Fitting a nanobody to a pear ubiquitin hydrolase-like protein

A phenylalanine sits on a strand of the target, offering its ring among leucine, proline and several charged residues. This site belongs to ubiquitin C-terminal hydrolase 12-like isoform X1 from Pyrus x bretschneideri, possibly represented here by a single domain. All structures and verdicts on binding below come from computation, not measurement.

Target sequence: MACYPFQQNGFSTSYSDSPPTHYTLKIRSFSLLTKNLEDEYESGEFEAGGYKWKLVLYPNGNKKKNVEGHISVYLEMVRAESLQNGCEVYVDFRFFLLDQNKGMFLVIQDANKKEKCFHAMMRYSGFDKLITLTSFTNPSNGYVIDDNCVIGAEVFVCKERSWQRRVSLEDQG

Starting nanobody: QVQLVETGGGLVQPGGSLRLSCTASGFTSKTVFATWYRQAPGKQRELVAVIFFASGRKNYTDSVRGRFTISRDNTKNMVYLQMNSLKPEDTAVYYCNVDIDGSWGQGTQVTVSS

Modelled complex:
């Protein structure tokens, strides 16, 4: 088994005066997403660490995980099924929510700062309950203003491993 | 769809100044923030400066703080980066970005060489 299956559900938060390095997504009509999207909304692709990624959002919660009243957000590795058998990509990532009132980002990442493993059979990682929909849409919190919001990501590839074949970077980290 | 055009780059001696300009076809009163990034050969793109339009708040990467100033001109749909006291380490292609999901312009080359 290449990756440990148990995931931590906690996250930590901090603030950043700067946008994320890799990706920002502006959503111009957030209320329409909560009304008109059936399950999920996918962002465009972005590149980080030699791989391509997408954000996957569930504005009303990921129903397969029995989530309600929260926004679910995940990082997807694009075309993860094309990785060689036994190839594992270990990633440190964080999500950013723009507070438009303050001009700063709320930064959300795993509470234990554990790297997340991506491979051909594990294409997604993220937070089932990133933020409550009530808190996200409250105008005093600054995330949604005039129905616009900004969600971003930073993705750092920490190491790559292959049990069938040595990857040249696996011992260098 | 926003299109970005960066101008104002060039060759300058250490200690010199340049002013970069960014024109974006999508500038409106609904623009949320604008950024300048730079990329030296063989390196990853890094943030240089950000301006948040509603608050007017600005922030800078540490290596340029006090030397560079990001600003905007609402009447001309322009974002600027004033670069003073330039150093060889500032040599890079500079890109602007405005409220967009991964779209980048051609950039403008800044070369600081004695």
């Amino acid at each position: 088994m290449a990756c440990y299956p148990f995931q931590q559900n906690g996250f930590s938060t901090s603030y950043s005066d700067s946008p994320p390095t890799h990706y920002t997504l502006k959503i111009r009509s957030f209320s329409l997403l909560t009304k008109n999207l059936e399950d999920e909304y996918e962002s465009g692709e972005f590149e980080a660490g030699g791989y391509k990624w997408k954000l996957v959002l569930y504005p009303n919660g990921n129903k397969k995980k029995n989530v309600e009243g929260h926004i679910s957000v995940y990082l997807e590795m694009v075309r993860a099924e094309s990785l060689q058998n036994g190839c594992e990509v270990y990633v440190d990532f964080r999500f950013f929510l723009l507070d438009q009132n303050k001009g700063m980002f709320l930064v959300i990442q795993d509470a234990n700062k554990k790297e997340k493993c991506f491979h051909a059979m594990m294409r997604y990682s993220g937070f089932d309950k990133l933020i409550t929909l009530t808190s996200f849409t409250n105008p005093s919190n600054g995330y949604v203003i005039d129905d616009n919001c900004v969600i971003g990501a930073e993705v750092f590839v920490c190491k790559e491993r292959s049990w069938q074949r040595r990857v040249s970077l696996e011992d260098q980290g | 769809q926003v299109q970005l055009v960066e101008t104002g780059g060039g060759l300058v001696q250490p200690g010199g100044s340049l002013r970069l300009s960014c024109t974006a076809s999508g500038f409106t009163s609904k623009t949320v923030f604008a950024t300048w990034y730079r990329q030296a050969p063989g390196k990853q793109r890094e943030l240089v400066a950000v301006i948040f339009f509603a608050s007017g708040r600005k922030n800078y990467t540490d290596s340029v703080r006090g030397r560079f100033t990001i600003s905007r001109d609402n009447t001309k749909n322009m974002v600027y980066l004033q670069m003073n006291s330039l150093k060889p380490e500032d040599t890079a292609v500079y890109y602007c970005n405005v409220d967009i999901d991964g779209s980048w312009g051609q950039g403008t080359q800044v070369t600081v060489s004695s």

Numbering runs sequentially along each chain, not by an antibody scheme. That phenylalanine is the target's Phe105, met by the binder's Phe33 and Phe52. Each candidate is compared with the reference, the best design so far. Mutations are always in the binder.

Problem: What do V32F in CDR1 and A54R in CDR2 do?

Solution: The candidate ranks far higher and becomes the reference. Val32 touched the target's Lys26 and Gln100; phenylalanine also reaches Arg28, Leu98, Asn148 and Val150. Ala54 only grazed the target's Gln100, whereas arginine lies against Gln100 and Ile145 and hydrogen bonds to Asn101. Both larger side chains plausibly cover unused surface, though their shares cannot be separated.

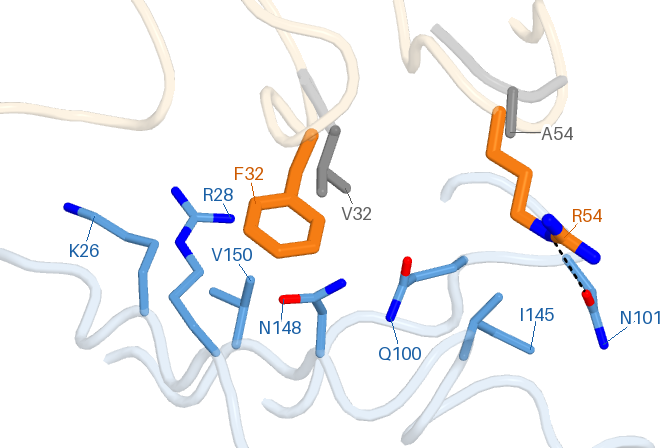
V32F and A54R near the target's Lys26, Gln100 and Asn101, with old side chains gray, new ones orange and target residues blue. These views use one predicted model apiece and draw its polar contacts as dashes; the text goes by what most predictions agree on, which may be fewer bonds.

Problem: How does CDR2 respond to F52L with R57Q?

Solution: The pair is expected to hurt badly. Leucine keeps the target's Gly103 and Phe105 but loses Leu98, and neutral glutamine gives up the salt bridge from Arg57 to the target's Asp17. Either loss could matter.

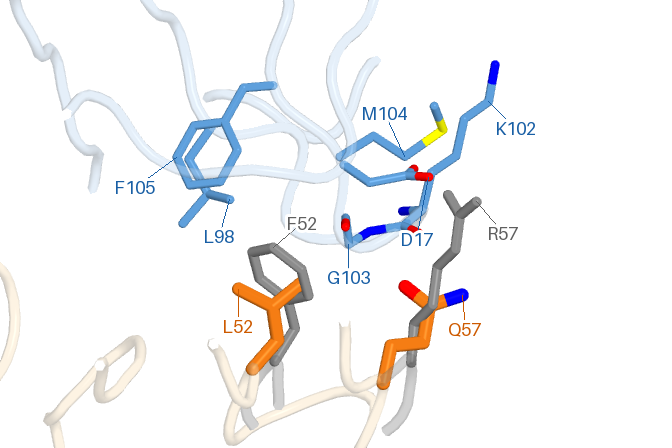
F52L and R57Q beside the target's Asp17, Leu98 and Phe105.

Problem: What about a tyrosine in each loop, F32Y and R57Y?

Solution: This candidate ranks far lower. It cannot be placed reliably on the target, so its contacts are unknown. A hydroxyl may fit poorly near the target's Leu98 and Val150, and tyrosine cannot replace the charge paired with Asp17.

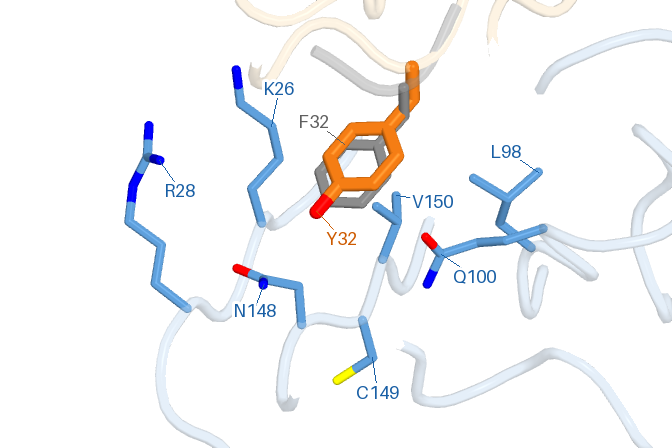
F32Y with the target's Lys26, Leu98 and Val150.

Problem: In CDR3, what follows from D99Q and I100L?

Solution: They are predicted to destabilize the complex greatly. Asp99 hydrogen bonded to the target's Thr24 and Lys26 through backbone atoms, while glutamine holds no lasting contact. Leucine trades isoleucine's contacts with the target's Pro19 and Tyr23 for backbone hydrogen bonding to Thr24. Removing an acid beside the target's Lys26 is a plausible cost.

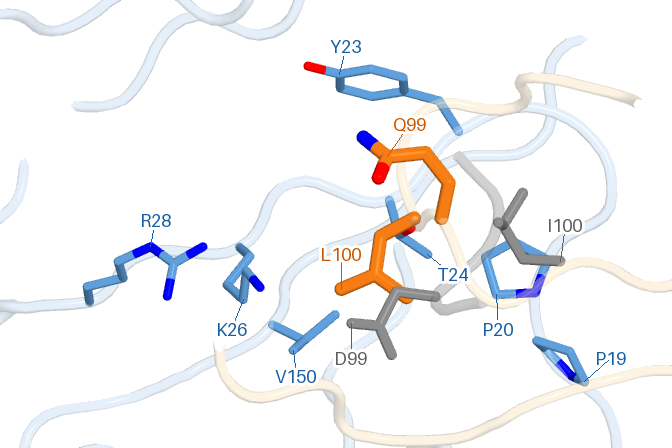
D99Q and I100L near the target's Pro19, Thr24 and Lys26.

Problem: How do F32L and T35P fare in CDR1?

Solution: They rank lower. Proline settles against the target's Pro19, which threonine only brushed, but leucine falls short of Arg28, Asn148 and Val150. The lost reach of the ring may be responsible, as may proline's constraint on the backbone.

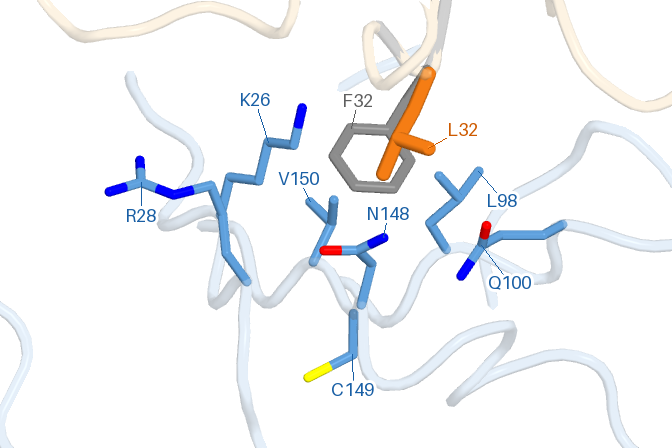
F32L with the target's Arg28, Asn148 and Val150.

Problem: What does R54L do alone?

Solution: The ranking holds about level, and the reference stays. Leucine keeps contact with the target's Gln100 and Ile145 without the hydrogen bond to Asn101. Arginine's charge and that bond therefore seem dispensable.

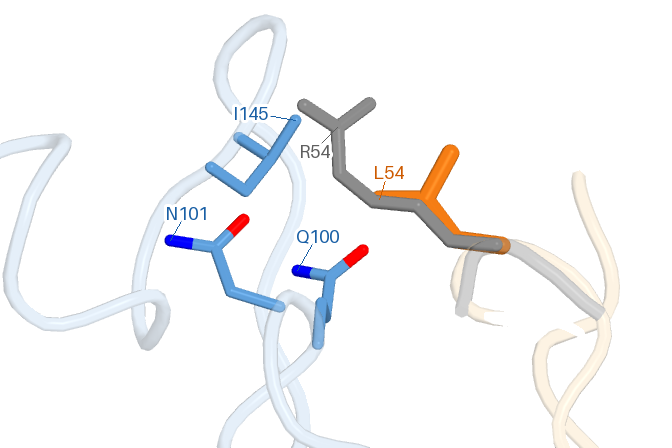
R54L beside the target's Gln100, Asn101 and Ile145.

Problem: What happens with F32S and R54G?

Solution: A large destabilization is predicted. Serine replaces the ring's broad contact with a hydrogen bond to the target's Lys26, and glycine loses Ile145 and Asn101. A polar contact apparently cannot repay so much uncovered surface.

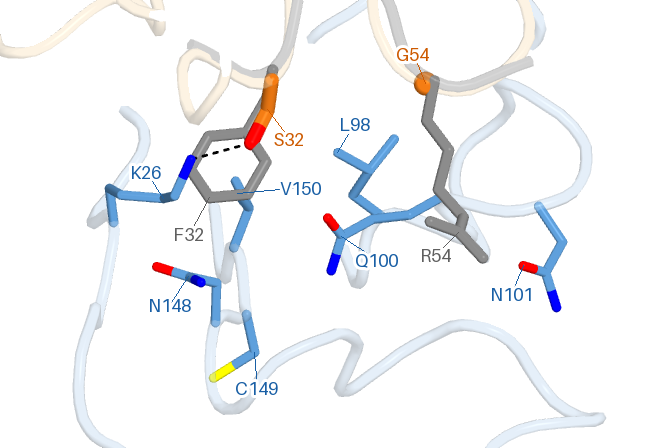
F32S and R54G near the target's Lys26, Leu98 and Gln100.

Problem: Does S55T in CDR2 change anything?

Solution: It ranks about the same and is not kept. Like serine, threonine only skims the target's loop around Gln100 and Asn101, so the added methyl seems to find little to do.

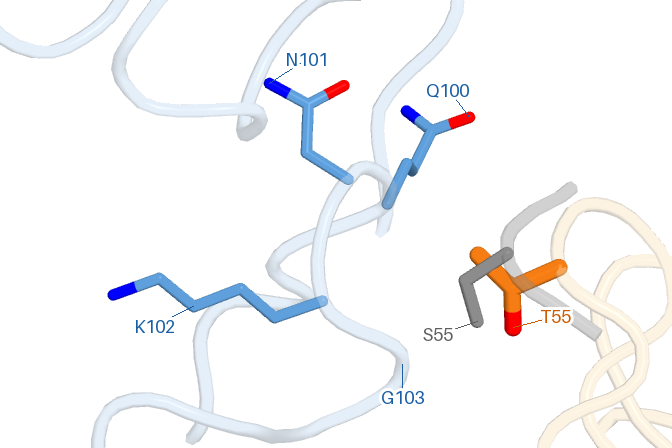
S55T alongside the target's Gln100 through Gly103.

Problem: Where do F52Q and R54I lead?

Solution: Far lower in the ranking. The binder shifts, and glutamine hydrogen bonds to the backbone of the target's Asp17 instead of covering Leu98, Gly103 and Phe105. Isoleucine retains only the target's Gln100. An amide is probably a poor match for the hydrophobic patch, although isoleucine may contribute.

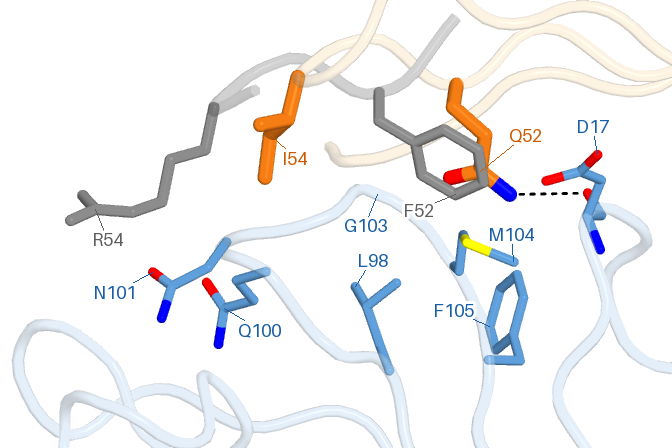
F52Q and R54I with the target's Asp17, Gln100 and Phe105.

Problem: What comes of F52L with I100V?

Solution: The combination is expected to hurt severely. No trustworthy binding arrangement emerges. Both side chains shrink, which could loosen the hold on the target's Phe105 patch and on Pro19 and Tyr23 together.

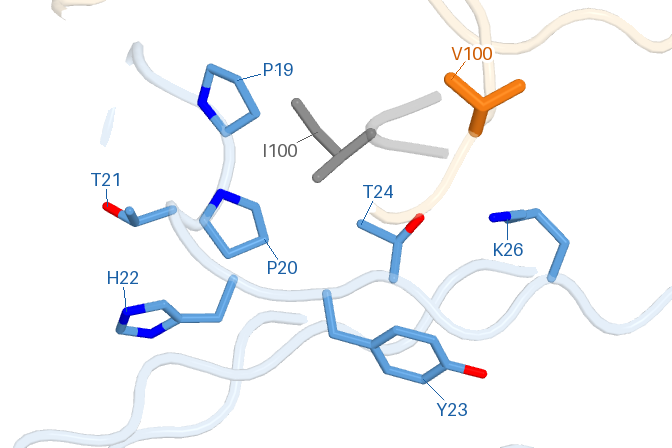
I100V laid onto the reference pose, near the target's Pro19 and Tyr23.

Problem: And F33L with F52L?

Solution: This pair ranks far lower, with the binder's position left uncertain. In the reference, Phe33 touches the target's Pro19, Thr24 and Phe105, and Phe52 also meets Phe105. Leucines remain hydrophobic but lack the broad, flat faces that may suit these partners.

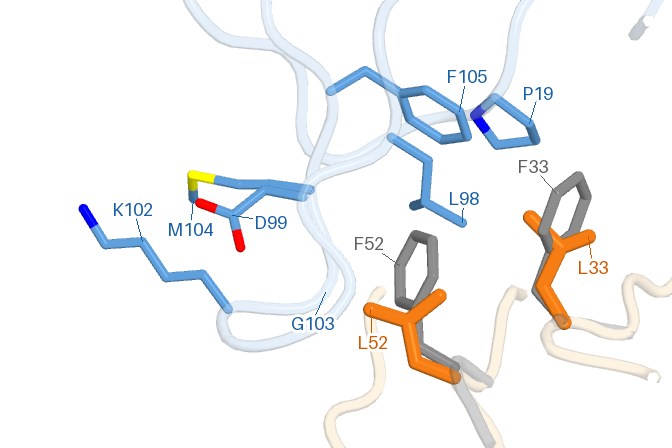
F33L and F52L laid onto the reference pose, near the target's Pro19, Leu98 and Phe105.

Problem: What is the effect of R54G with D99N?

Solution: The complex is predicted to be much less stable. Glycine again gives up the target's Ile145 and Asn101. Asparagine still touches the target's Thr24 and Lys26 but loses the hydrogen bond to Lys26, along with the negative charge. Lost bulk, lost charge or both could explain it.

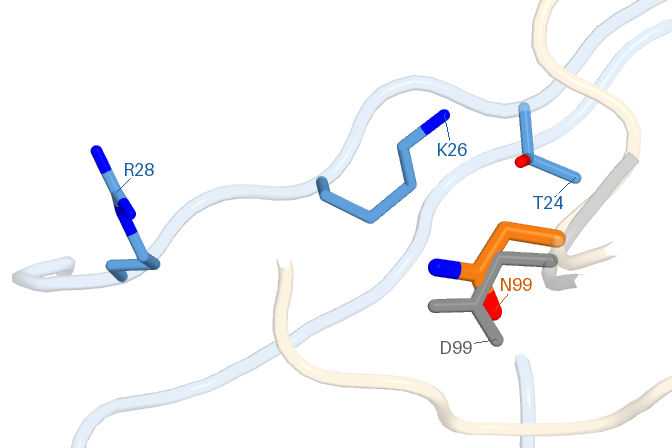
D99N with the target's Thr24, Lys26 and Arg28.

Problem: What does F52S do by itself?

Solution: It is expected to hurt greatly. The binder no longer has a dependable placement. This isolates position 52, and suggests that small, polar serine cannot stand in for a ring against the target's Leu98, Gly103 and Phe105.

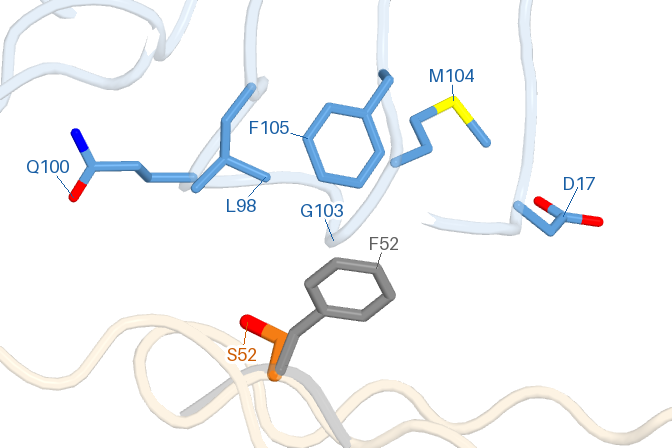
F52S laid onto the reference pose, near the target's Leu98, Gly103 and Phe105.

Problem: How do F33R and F52M compare with the reference?

Solution: They rank far lower. Again the modelled arrangement is too uncertain to read. Arginine would bring charge to the target's Pro19 and Phe105, and flexible methionine may imitate a rigid ring poorly.

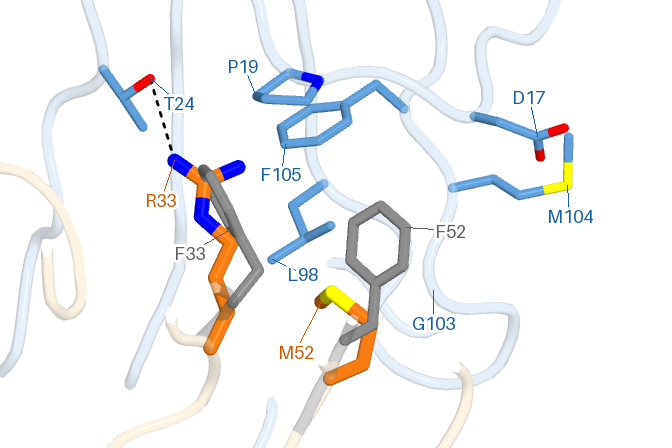
F33R and F52M with the target's Pro19, Leu98 and Phe105.

Problem: What results from F33L with S55G?

Solution: The mutations are predicted to destabilize the complex substantially. Leucine keeps the target's Phe105 but loses Pro19 and Thr24, while glycine drops serine's faint contacts. The missing ring is the likelier cause, though glycine may also loosen CDR2.

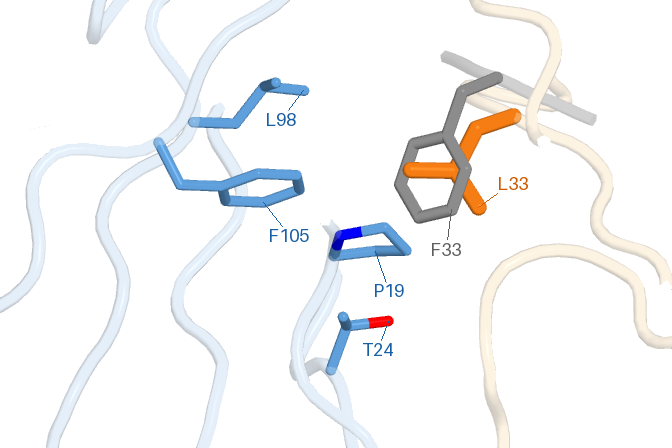
F33L beside the target's Pro19, Thr24 and Phe105.

Problem: What about S55A with I100E?

Solution: The candidate ranks higher, and both mutations enter the reference. Alanine rests against the target's Lys102, which serine only grazed. Glutamate keeps the target's Pro19 and exchanges Tyr23 for Thr24, and the binder's Asp99 gains a salt bridge to Arg28. Which change supplies the benefit is unresolved.

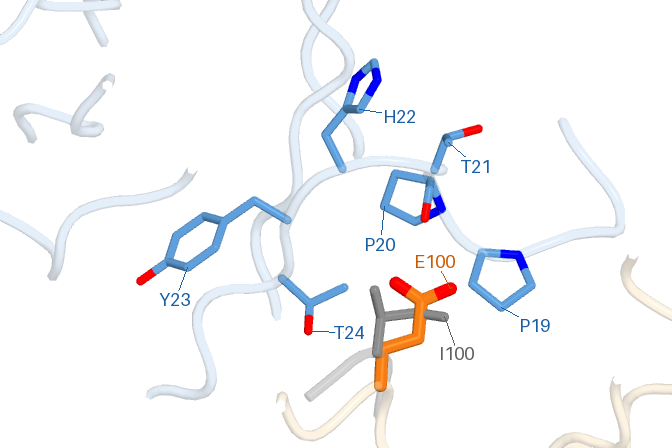
I100E near the target's Pro19, Tyr23 and Thr24.

Problem: What do K30R in CDR1 and E100M bring?

Solution: The ranking is essentially unchanged, so the reference stands. Arginine preserves the backbone hydrogen bond to the target's Arg28 and adds a salt bridge to Asp146. Methionine only brushes the target from Pro19 to Thr24, where glutamate made firmer contact. The effects may cancel, or both may be small.

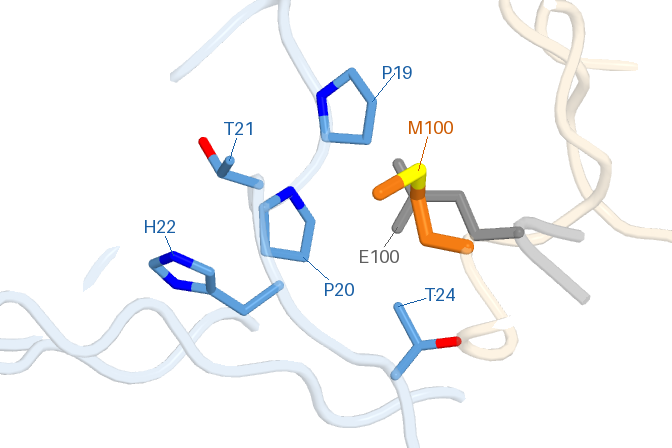
E100M with the target's Pro19, His22 and Thr24.

Problem: How does E100L perform?

Solution: It is expected to help, and is kept. Leucine leaves the target's Pro19 but lies against Pro20, His22, Tyr23 and Thr24. That wider nonpolar contact appears to outweigh losing the salt bridge between the binder's Asp99 and the target's Arg28. It also hints that D99Q caused the earlier drop seen with I100L, although the background differed.

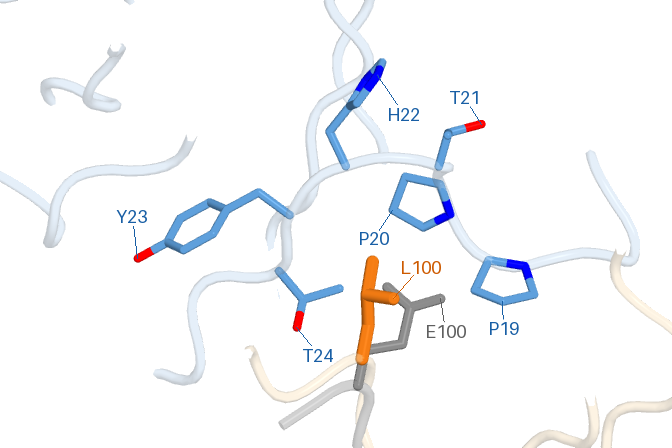
E100L beside the target's Pro20, His22, Tyr23 and Thr24.

This candidate is the best overall. Carrying V32F, A54R, S55A and I100L, it ranks far higher than the start, and its interface is predicted with confidence.

Final nanobody: QVQLVETGGGLVQPGGSLRLSCTASGFTSKTFFATWYRQAPGKQRELVAVIFFRAGRKNYTDSVRGRFTISRDNTKNMVYLQMNSLKPEDTAVYYCNVDLDGSWGQGTQVTVSS

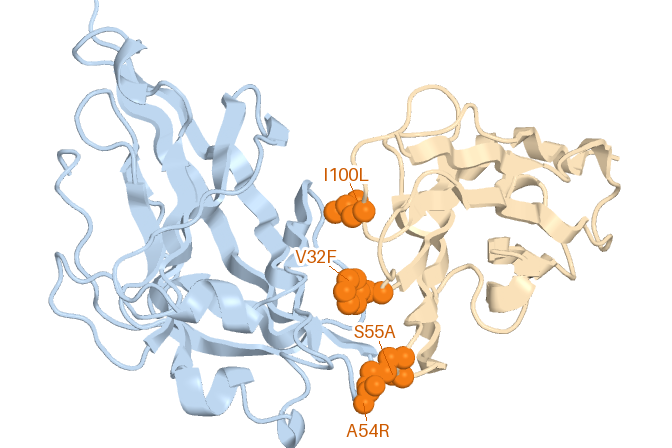
The final complex, with the target pale blue, the binder pale orange and side chains that differ from the start as orange spheres.

The predictions favor a core of phenylalanines in the binder: Phe32 spanning the target's Lys26, Leu98 and Val150, Phe33 between Pro19 and Phe105, and Phe52 over Leu98, Gly103 and Phe105. Every candidate that replaces one ranks lower, although only position 52 is tested alone.

Around that core, they favor a sizeable side chain at 54, arginine or leucine, to reach the target's Ile145, and leucine at 100 along Pro20 to Thr24. Alanine at 55 is compatible. On evidence from paired mutations, they also favor keeping Arg57 opposite the target's Asp17 and Asp99 beside its Lys26. They disfavor shrinking the rings or making them polar, glycine at 54, and neutralizing those charges.